Biochemist: The target is ribosomal protein S18-alanine N-acetyltransferase from Heimdallarchaeum: MIRIREMQTEDIVDVYDLERITFAFPFPELYISLIFFQNPDLCFALEIDVNLSNNNNSYSKIIGFILGGRSSFKSEAHILSIAIHRNFRKKGYGKMILRYFITRVKELGFNSIKLEVRVTNNYAINLYEKMGFKRIRTIRKYYEDRENAYLYRLIL

The starting nanobody is: QVQLQESGGGLVQAGGSLRLSCAASGSDSDIDIGGWYRQAPGKQRELVAVIFGEKAYYADSVKGRFTISRDNAKNTVYLQMDSLRPEDTAVYYCNAIFEDNPSPAYWGQGTQVTVSS

A model of the two together, with the target as the first chain:
Amino acid sequence: MIRIREMQTEDIVDVYDLERITFAFPFPELYISLIFFQNPDLCFALEIDVNLSNNNNSYSKIIGFILGGRSSFKSEAHILSIAIHRNFRKKGYGKMILRYFITRVKELGFNSIKLEVRVTNNYAINLYEKMGFKRIRTIRKYYEDRENAYLYRLIL
Amino acid sequence: QVQLQESGGGLVQAGGSLRLSCAASGSDSDIDIGGWYRQAPGKQRELVAVIFGEKAYYADSVKGRFTISRDNAKNTVYLQMDSLRPEDTAVYYCNAIFEDNPSPAYWGQGTQVTVSS
């Protein structure tokens, strides 16, 4: 079964493992830990139940996450990192966890969500635009390898 | 080349106290984020505490018993462990991110803490 839930302290190692294999310049585990402690209500995990051979032995595997924070702008949430494990992409899970995040930040009283995305990440850009995010501007040389970012915002 | 060295581990009776130290060398800048993790035999590494600026954060299992602190003059992070329990037995690892070098976080070699009942 697939479920989305609030992240727990025990998830940090698995979230870091997924962050590390997903991004060229991953957040360090210690920084992920700090994000979570400061914003536990904005961090979510997507997990799948894995049945072992006899149905009495199952465990959950984290296959996606969102790490959220608070923008310096009043009442704005900031998606700091979002990932779906590559073996689970193009199955609607990215949309699912992003929609979950949007719903939860609305419940928390936020007025908007911002994020940055590599200008070359056409898959993510298409997803954000389909979800109603609008491109606000280009941030030049935003990433460690000096790639530009687009700033996107969703008004809630 | 930054190095982190943990010290202060050892054998202690339940209810006792230990103070761990994590001294940084080879860095031109202060620690920005400091942290302690632990790993018991056969278990996954787990977060114990994080310090950023003057703010400290703790895992629920140690909250109220452990205190993380730092001394920027010595570039050192501390973990005061009080009211120790046998389940606190683990190798404790220091981790740090430095202010002007956001390269991968540095880890120490670990220090063993053993709490006897």

Structural biologist: Every verdict on binding comes from a computed score, and the structures too are predicted rather than measured.

Biochemist: Numbering each chain sequentially, what do the binder mutations Phe52→Gly, Glu99→Leu and Asn101→Gly do?

Structural biologist: That mutant is inferior by the score, so the starting design remains the baseline. Phe52 in CDR2 rests against target Leu34, which glycine hardly reaches. Binder Gln44 also loses its hydrogen bond to target Asp14, and binder Leu47 its contact with target Thr9. Neither CDR3 position, 99 or 101, engages the target steadily before or after, so the missing ring is the likeliest cause, though it isn't tested alone.

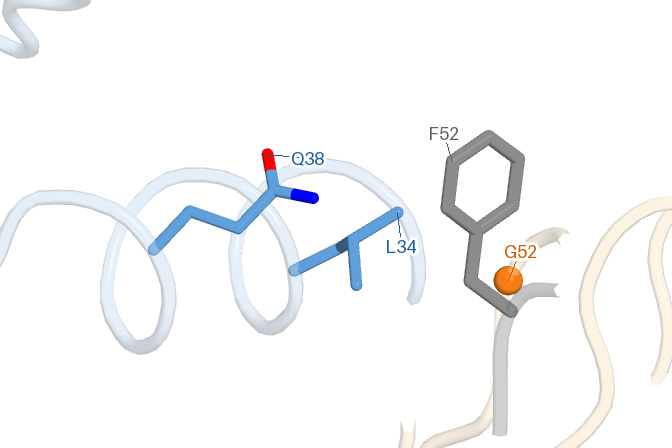
Phe52→Gly near target Leu34 and Gln38, with the old side chain gray, the new one orange and target residues blue. These views use one predicted model apiece and draw its polar contacts as dashes; some don't hold up in repeat predictions, and the text doesn't count them.

Biochemist: What about Gly34→Tyr, Tyr57→Met and Ala105→Met?

Structural biologist: By the score it is far inferior, and the mutant can't be placed reliably on the target. In the baseline, CDR2's Tyr57 lies across target Leu34, Phe37 and Gln38, while binder Gly34 and Ala105 graze target Leu30 and Pro28, respectively. Losing that broad aromatic contact could hurt, as could crowding the two small positions.

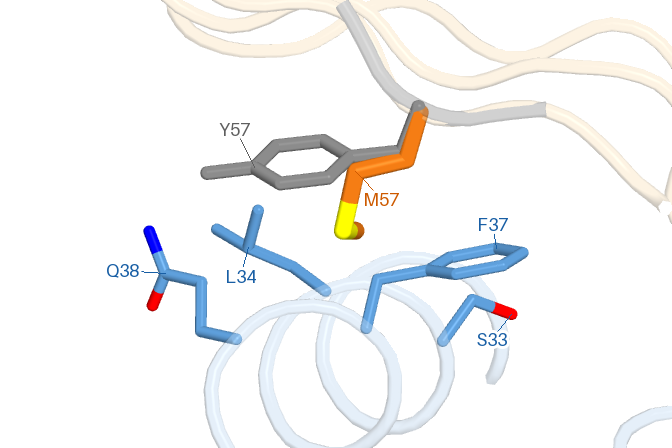
Tyr57→Met, overlaid on the baseline pose, with target Ser33, Leu34, Phe37 and Gln38.

Biochemist: How do Tyr57→Asp, Tyr58→Leu and Asn95→Asp fare?

Structural biologist: They score as far inferior. Of the tyrosine's target partners, Asp57 keeps only Phe37, which binder position 58 merely brushes with either side chain. Asp95 in CDR3 still meets target Leu30. Both aspartates put charge against nonpolar groups, which probably offer little compensation for the water a carboxylate must shed.

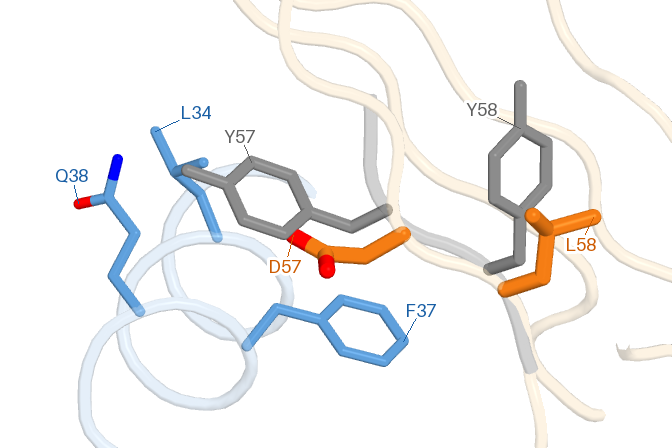
Tyr57→Asp and Tyr58→Leu beside target Leu34, Phe37 and Gln38.

Biochemist: And Glu99→Val with Pro104→Val?

Structural biologist: This pair is superior by the score, and both CDR3 valines enter the baseline. Position 99 still has no stable target contact, while Val104 just reaches target Pro28, where the proline had no steady partner. So faint a contact doesn't explain the gain; a change in the loop's shape or charge might.

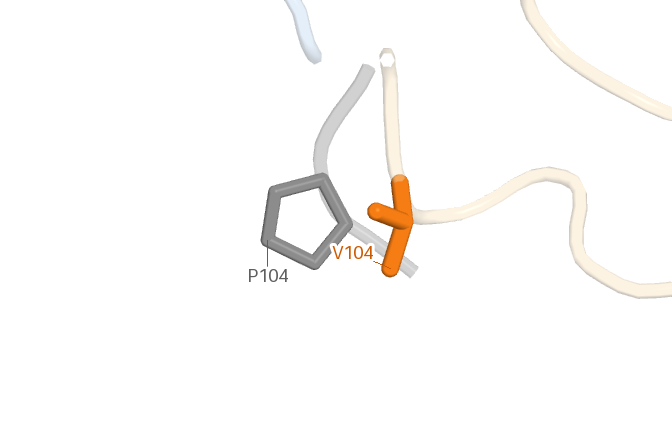
Pro104→Val, with no target residue near enough to be drawn.

Biochemist: From there, what happens with Ile33→Val, Ile97→Tyr and Ala105→Phe?

Structural biologist: The score rates that mutant far inferior, and its pose is too uncertain to read. In the baseline, CDR1's Ile33 touches target Leu30, Tyr31 and Leu34, and CDR3's Ile97 fits against target Pro28, Leu30 and Tyr31. Binder Ala105 skims that same proline. Shortening one isoleucine while adding two rings may upset this close nonpolar fit.

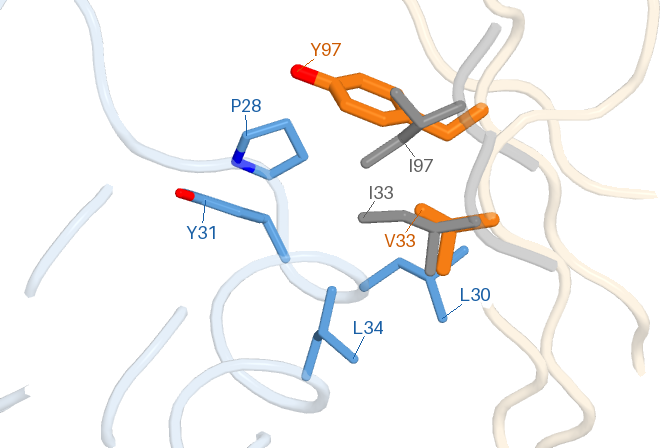
Ile97→Tyr and Ile33→Val with target Pro28, Leu30, Tyr31 and Leu34.

Biochemist: What comes of Ala59→Leu and Ile97→Gln?

Structural biologist: A far inferior design by the score. Gln97 keeps target Pro28 and hydrogen-bonds to the backbone of target Tyr31, but gives up the packing against that residue and Leu30. In CDR2, Leu59 settles against target Thr9, which alanine only grazes, and binder Arg45 gains target Val13. I infer that these additions can't replace the isoleucine's hydrophobic fit.

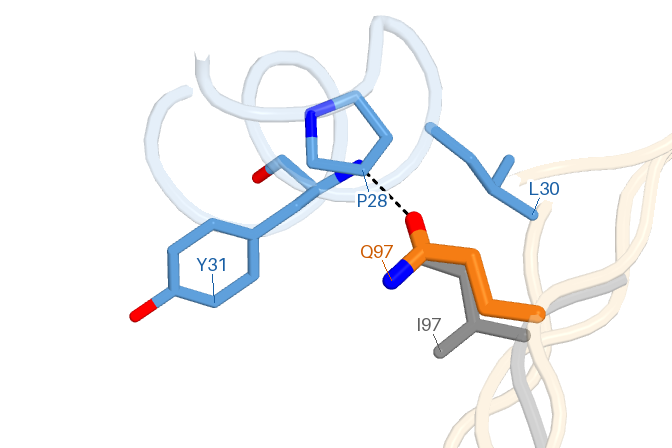
Ile97→Gln beside target Pro28, Leu30 and Tyr31.

Biochemist: How about Ile97→Leu with Pro102→Asp?

Structural biologist: It scores as inferior. Leu97 holds target Pro28 but loses Leu30 and Tyr31, suggesting that branching matters here as well as hydrophobicity. Asp102 stays at the fringe of target Pro28, like the proline it replaces. Binder Ala105 now presses on that Pro28, while binder Leu47 loses target Ile12.

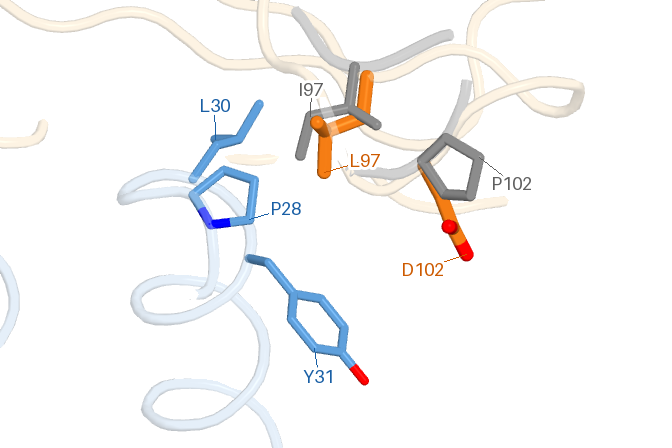
Ile97→Leu and Pro102→Asp near target Pro28, Leu30 and Tyr31.

Biochemist: What do Phe52→Leu and Asn101→Arg give?

Structural biologist: The mutant is inferior to the baseline by the score. Leu52 still contacts target Leu34, position 101 still has no steady partner, and binder Leu47 loses target Ile12. A flat ring may cover the target leucine better, but the contacts don't settle that.

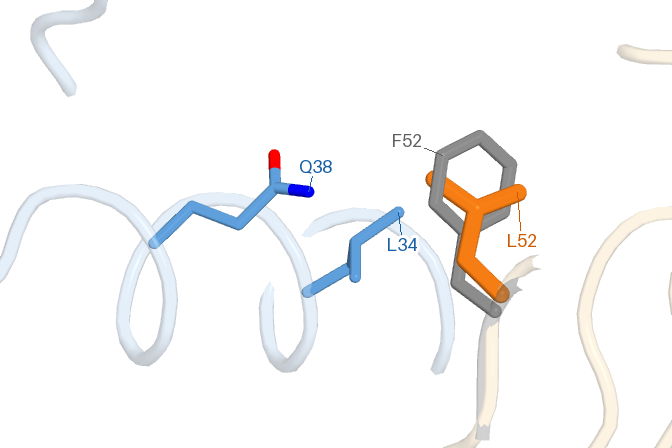
Phe52→Leu beside target Leu34 and Gln38.

Biochemist: And Ser103→His with Ala105→Arg?

Structural biologist: Far inferior by the score, despite new contacts. The original CDR3 residues only skim the target, whereas His103 lies against target Glu144 and Arg105 against target Tyr16, each with a hydrogen bond. That leaves the loss unexplained, although fitting larger residues here might strain the loop.

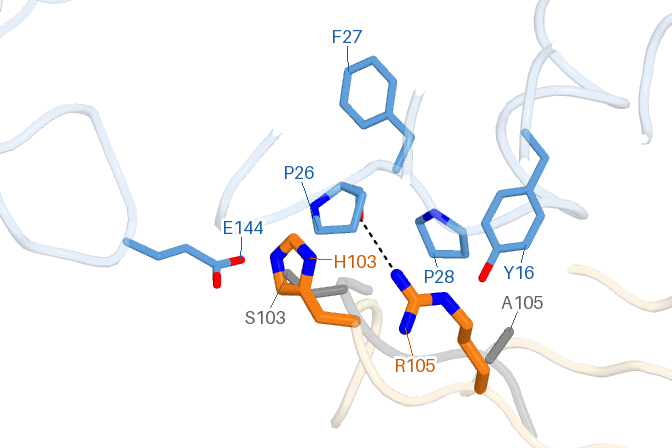
Ala105→Arg and Ser103→His with target Tyr16, Pro26, Phe27, Pro28 and Glu144.

Biochemist: Where do Phe52→Pro, Ser103→Asp and Val104→Ile land?

Structural biologist: By the score, this mutant too is far inferior. Asp103 brings its negative charge against target Glu144, which probably repels it. Pro52 retains target Leu34 but may distort CDR2, and Ile104 grazes target Pro28 as valine does. Binder Leu47 and Ile97 also lose target Ile12 and Tyr31, respectively, so several causes are plausible.

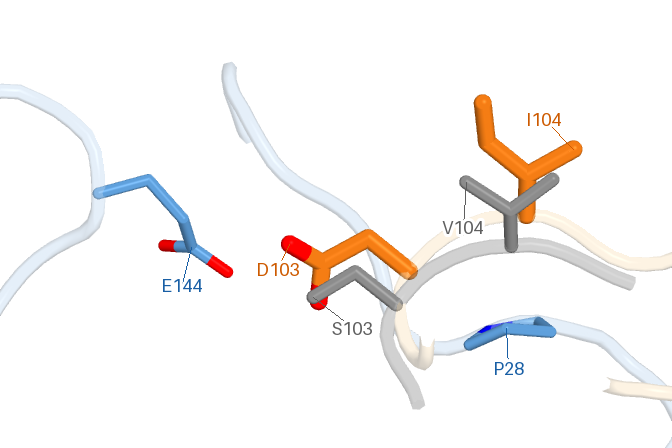
Ser103→Asp and Val104→Ile near target Pro28 and Glu144.

Biochemist: What is the effect of Gly35→Asp and Ala96→His?

Structural biologist: They make the design far inferior by the score, with no dependable binding pose. Gly35 in CDR1 and Ala96 in CDR3 both sit just within reach of target Leu30. Larger polar groups may crowd that leucine or disturb the nanobody's own fold.

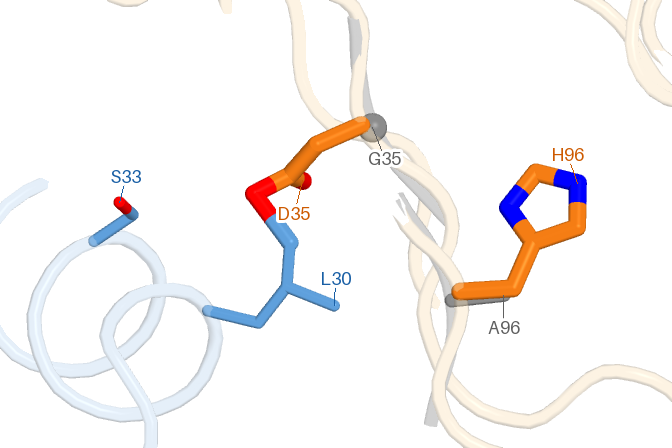
Gly35→Asp and Ala96→His with target Leu30 and Ser33.

Biochemist: How does Lys55→Thr with Ala105→Gly compare?

Structural biologist: It comes out superior by the score, so both mutations join the baseline. Position 55 in CDR2 has no lasting target contact either way, and Gly105 skims target Pro28 just as alanine does. The contacts offer no explanation, though a preference for a small residue at 105 would fit the losing mutants carrying methionine, phenylalanine or arginine there.

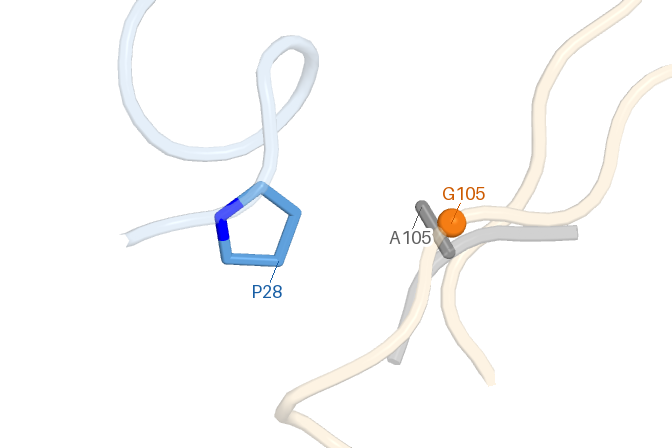
Ala105→Gly beside target Pro28.

Biochemist: What about Ile33→His, Gly34→Leu and Asn95→Phe?

Structural biologist: That combination scores as far inferior, and no trustworthy pose emerges. In the baseline, binder Ile33 and Asn95 bear on target Leu30, with binder Gly34 at its edge; Ile33 also meets target Leu34. Three bulkier side chains may leave the target's Leu30 nowhere to sit.

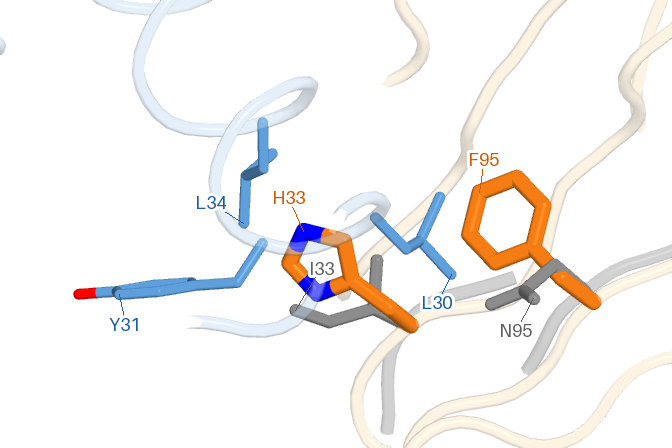
Ile33→His and Asn95→Phe, overlaid on the baseline pose, with target Leu30, Tyr31 and Leu34.

Biochemist: And Ile33→Val, Gly34→Lys and Ala59→Gly?

Structural biologist: The score marks it far inferior. Val33 keeps both target leucines, Lys34 only brushes target Leu30, and Gly59 loses a faint contact with target Phe37. Binder Tyr37 gains a hydrogen bond to the target's Leu30 backbone, while binder Leu47 loses target Thr9. These modest shifts hardly explain the drop, but every mutant replacing binder Gly34 fares badly, hinting that a side chain fits poorly there.

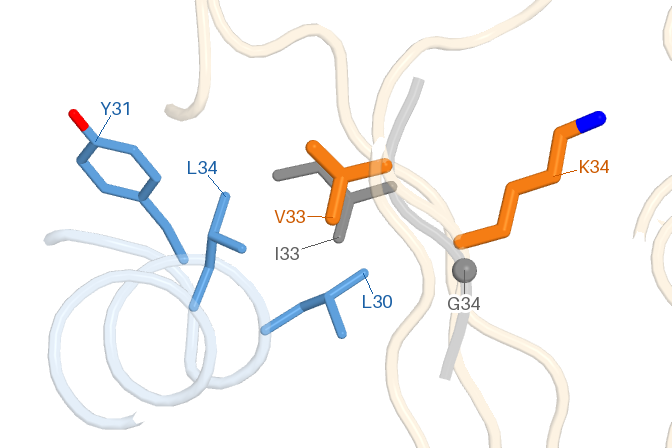
Ile33→Val and Gly34→Lys near target Leu30, Tyr31 and Leu34.

Biochemist: What follows from Phe52→Met, Ala59→Leu and Ser103→Val?

Structural biologist: An inferior mutant by the score. Met52 maintains contact with target Leu34, Leu59 leans on target Thr9, and Val103 sets a nonpolar group against the charged target Glu144. Meanwhile binder Leu47 loses target Thr9, and binder Val50 loses target Phe37. The lost packing, the missing ring or the polarity mismatch could each contribute.

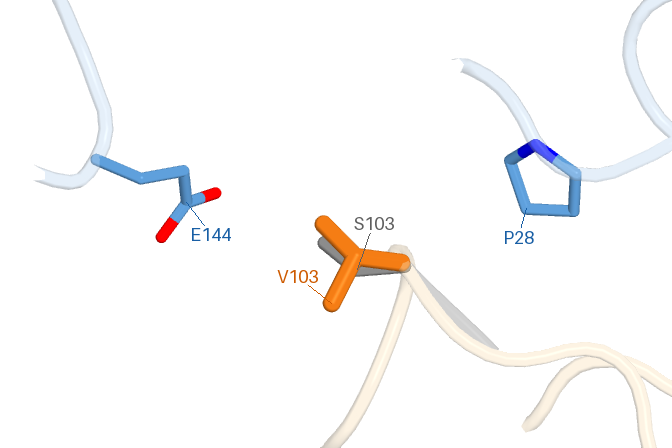
Ser103→Val beside target Pro28 and Glu144.

Biochemist: How do Val50→Ile, Ala59→Pro and Asn95→Val turn out?

Structural biologist: They are superior by the score, and all three are kept. In CDR2, Ile50 retains valine's contacts with target Leu30, Leu34 and Phe37 and adds Ser33. Pro59 rests on target Phe37, which alanine only grazes, and Val95 replaces a polar amide against target Leu30. Binder Arg45 gains target Val13, while binder Leu47 loses target Thr9. Fuller hydrophobic coverage probably helps, though no single mutation can take the credit.

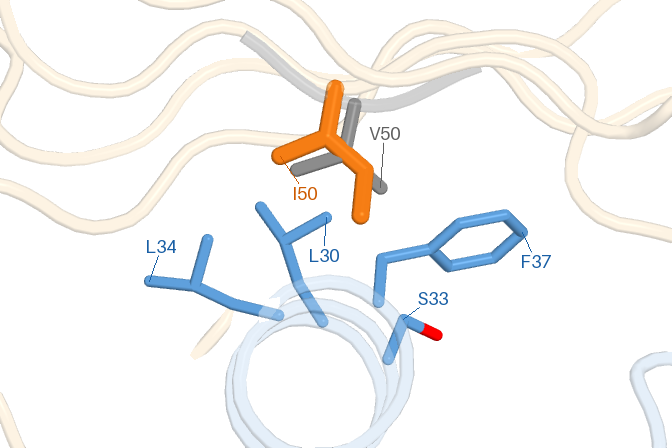
Val50→Ile with target Leu30, Ser33, Leu34 and Phe37.

Biochemist: Which design is best overall?

Structural biologist: That one, far superior to the start by the score and with a confidently predicted interface. It carries Val50→Ile, Lys55→Thr, Ala59→Pro, Asn95→Val, Glu99→Val, Pro104→Val and Ala105→Gly.

Its sequence is: QVQLQESGGGLVQAGGSLRLSCAASGSDSDIDIGGWYRQAPGKQRELVAIIFGETAYYPDSVKGRFTISRDNAKNTVYLQMDSLRPEDTAVYYCVAIFVDNPSVGYWGQGTQVTVSS

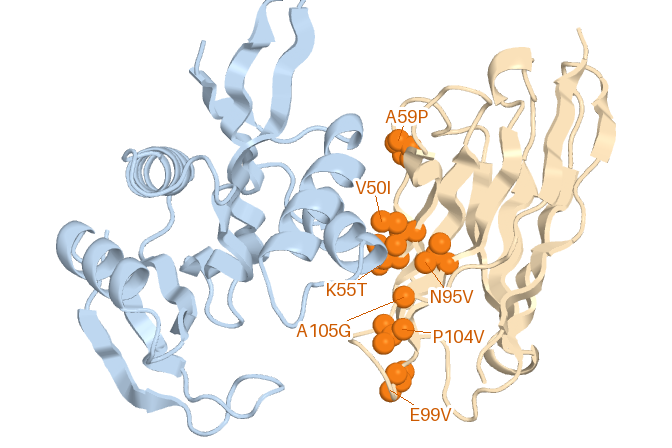
The whole final complex, with the target pale blue, the binder pale orange and side chains that differ from the start as orange spheres.

Biochemist: So what does this target want from a binder?

Structural biologist: The predictions favor a fitted nonpolar surface over the target's helical Leu30, Leu34 and Phe37. The binder supplies branched side chains at Ile33, Ile50, Val95 and Ile97, aromatic rings at Phe52 and Tyr57, and a compact Pro59. Its framework, never mutated here, adds Leu47 against target Ser33 and Phe37, hydrogen bonds from Tyr37 to target Ser33 and from Gln44 to target Asp14, and a salt bridge from Arg45 to target Glu29.

Because the mutations come in groups, rules for single positions are inferences. Still, the predictions favor keeping binder positions 34, 35, 96 and 105 small, and retaining Ser103, which ends up hydrogen-bonded to target Glu144. They disfavor charge against the hydrophobic patch, an acid beside that glutamate, and even conservative replacements for binder Phe52 or Ile97.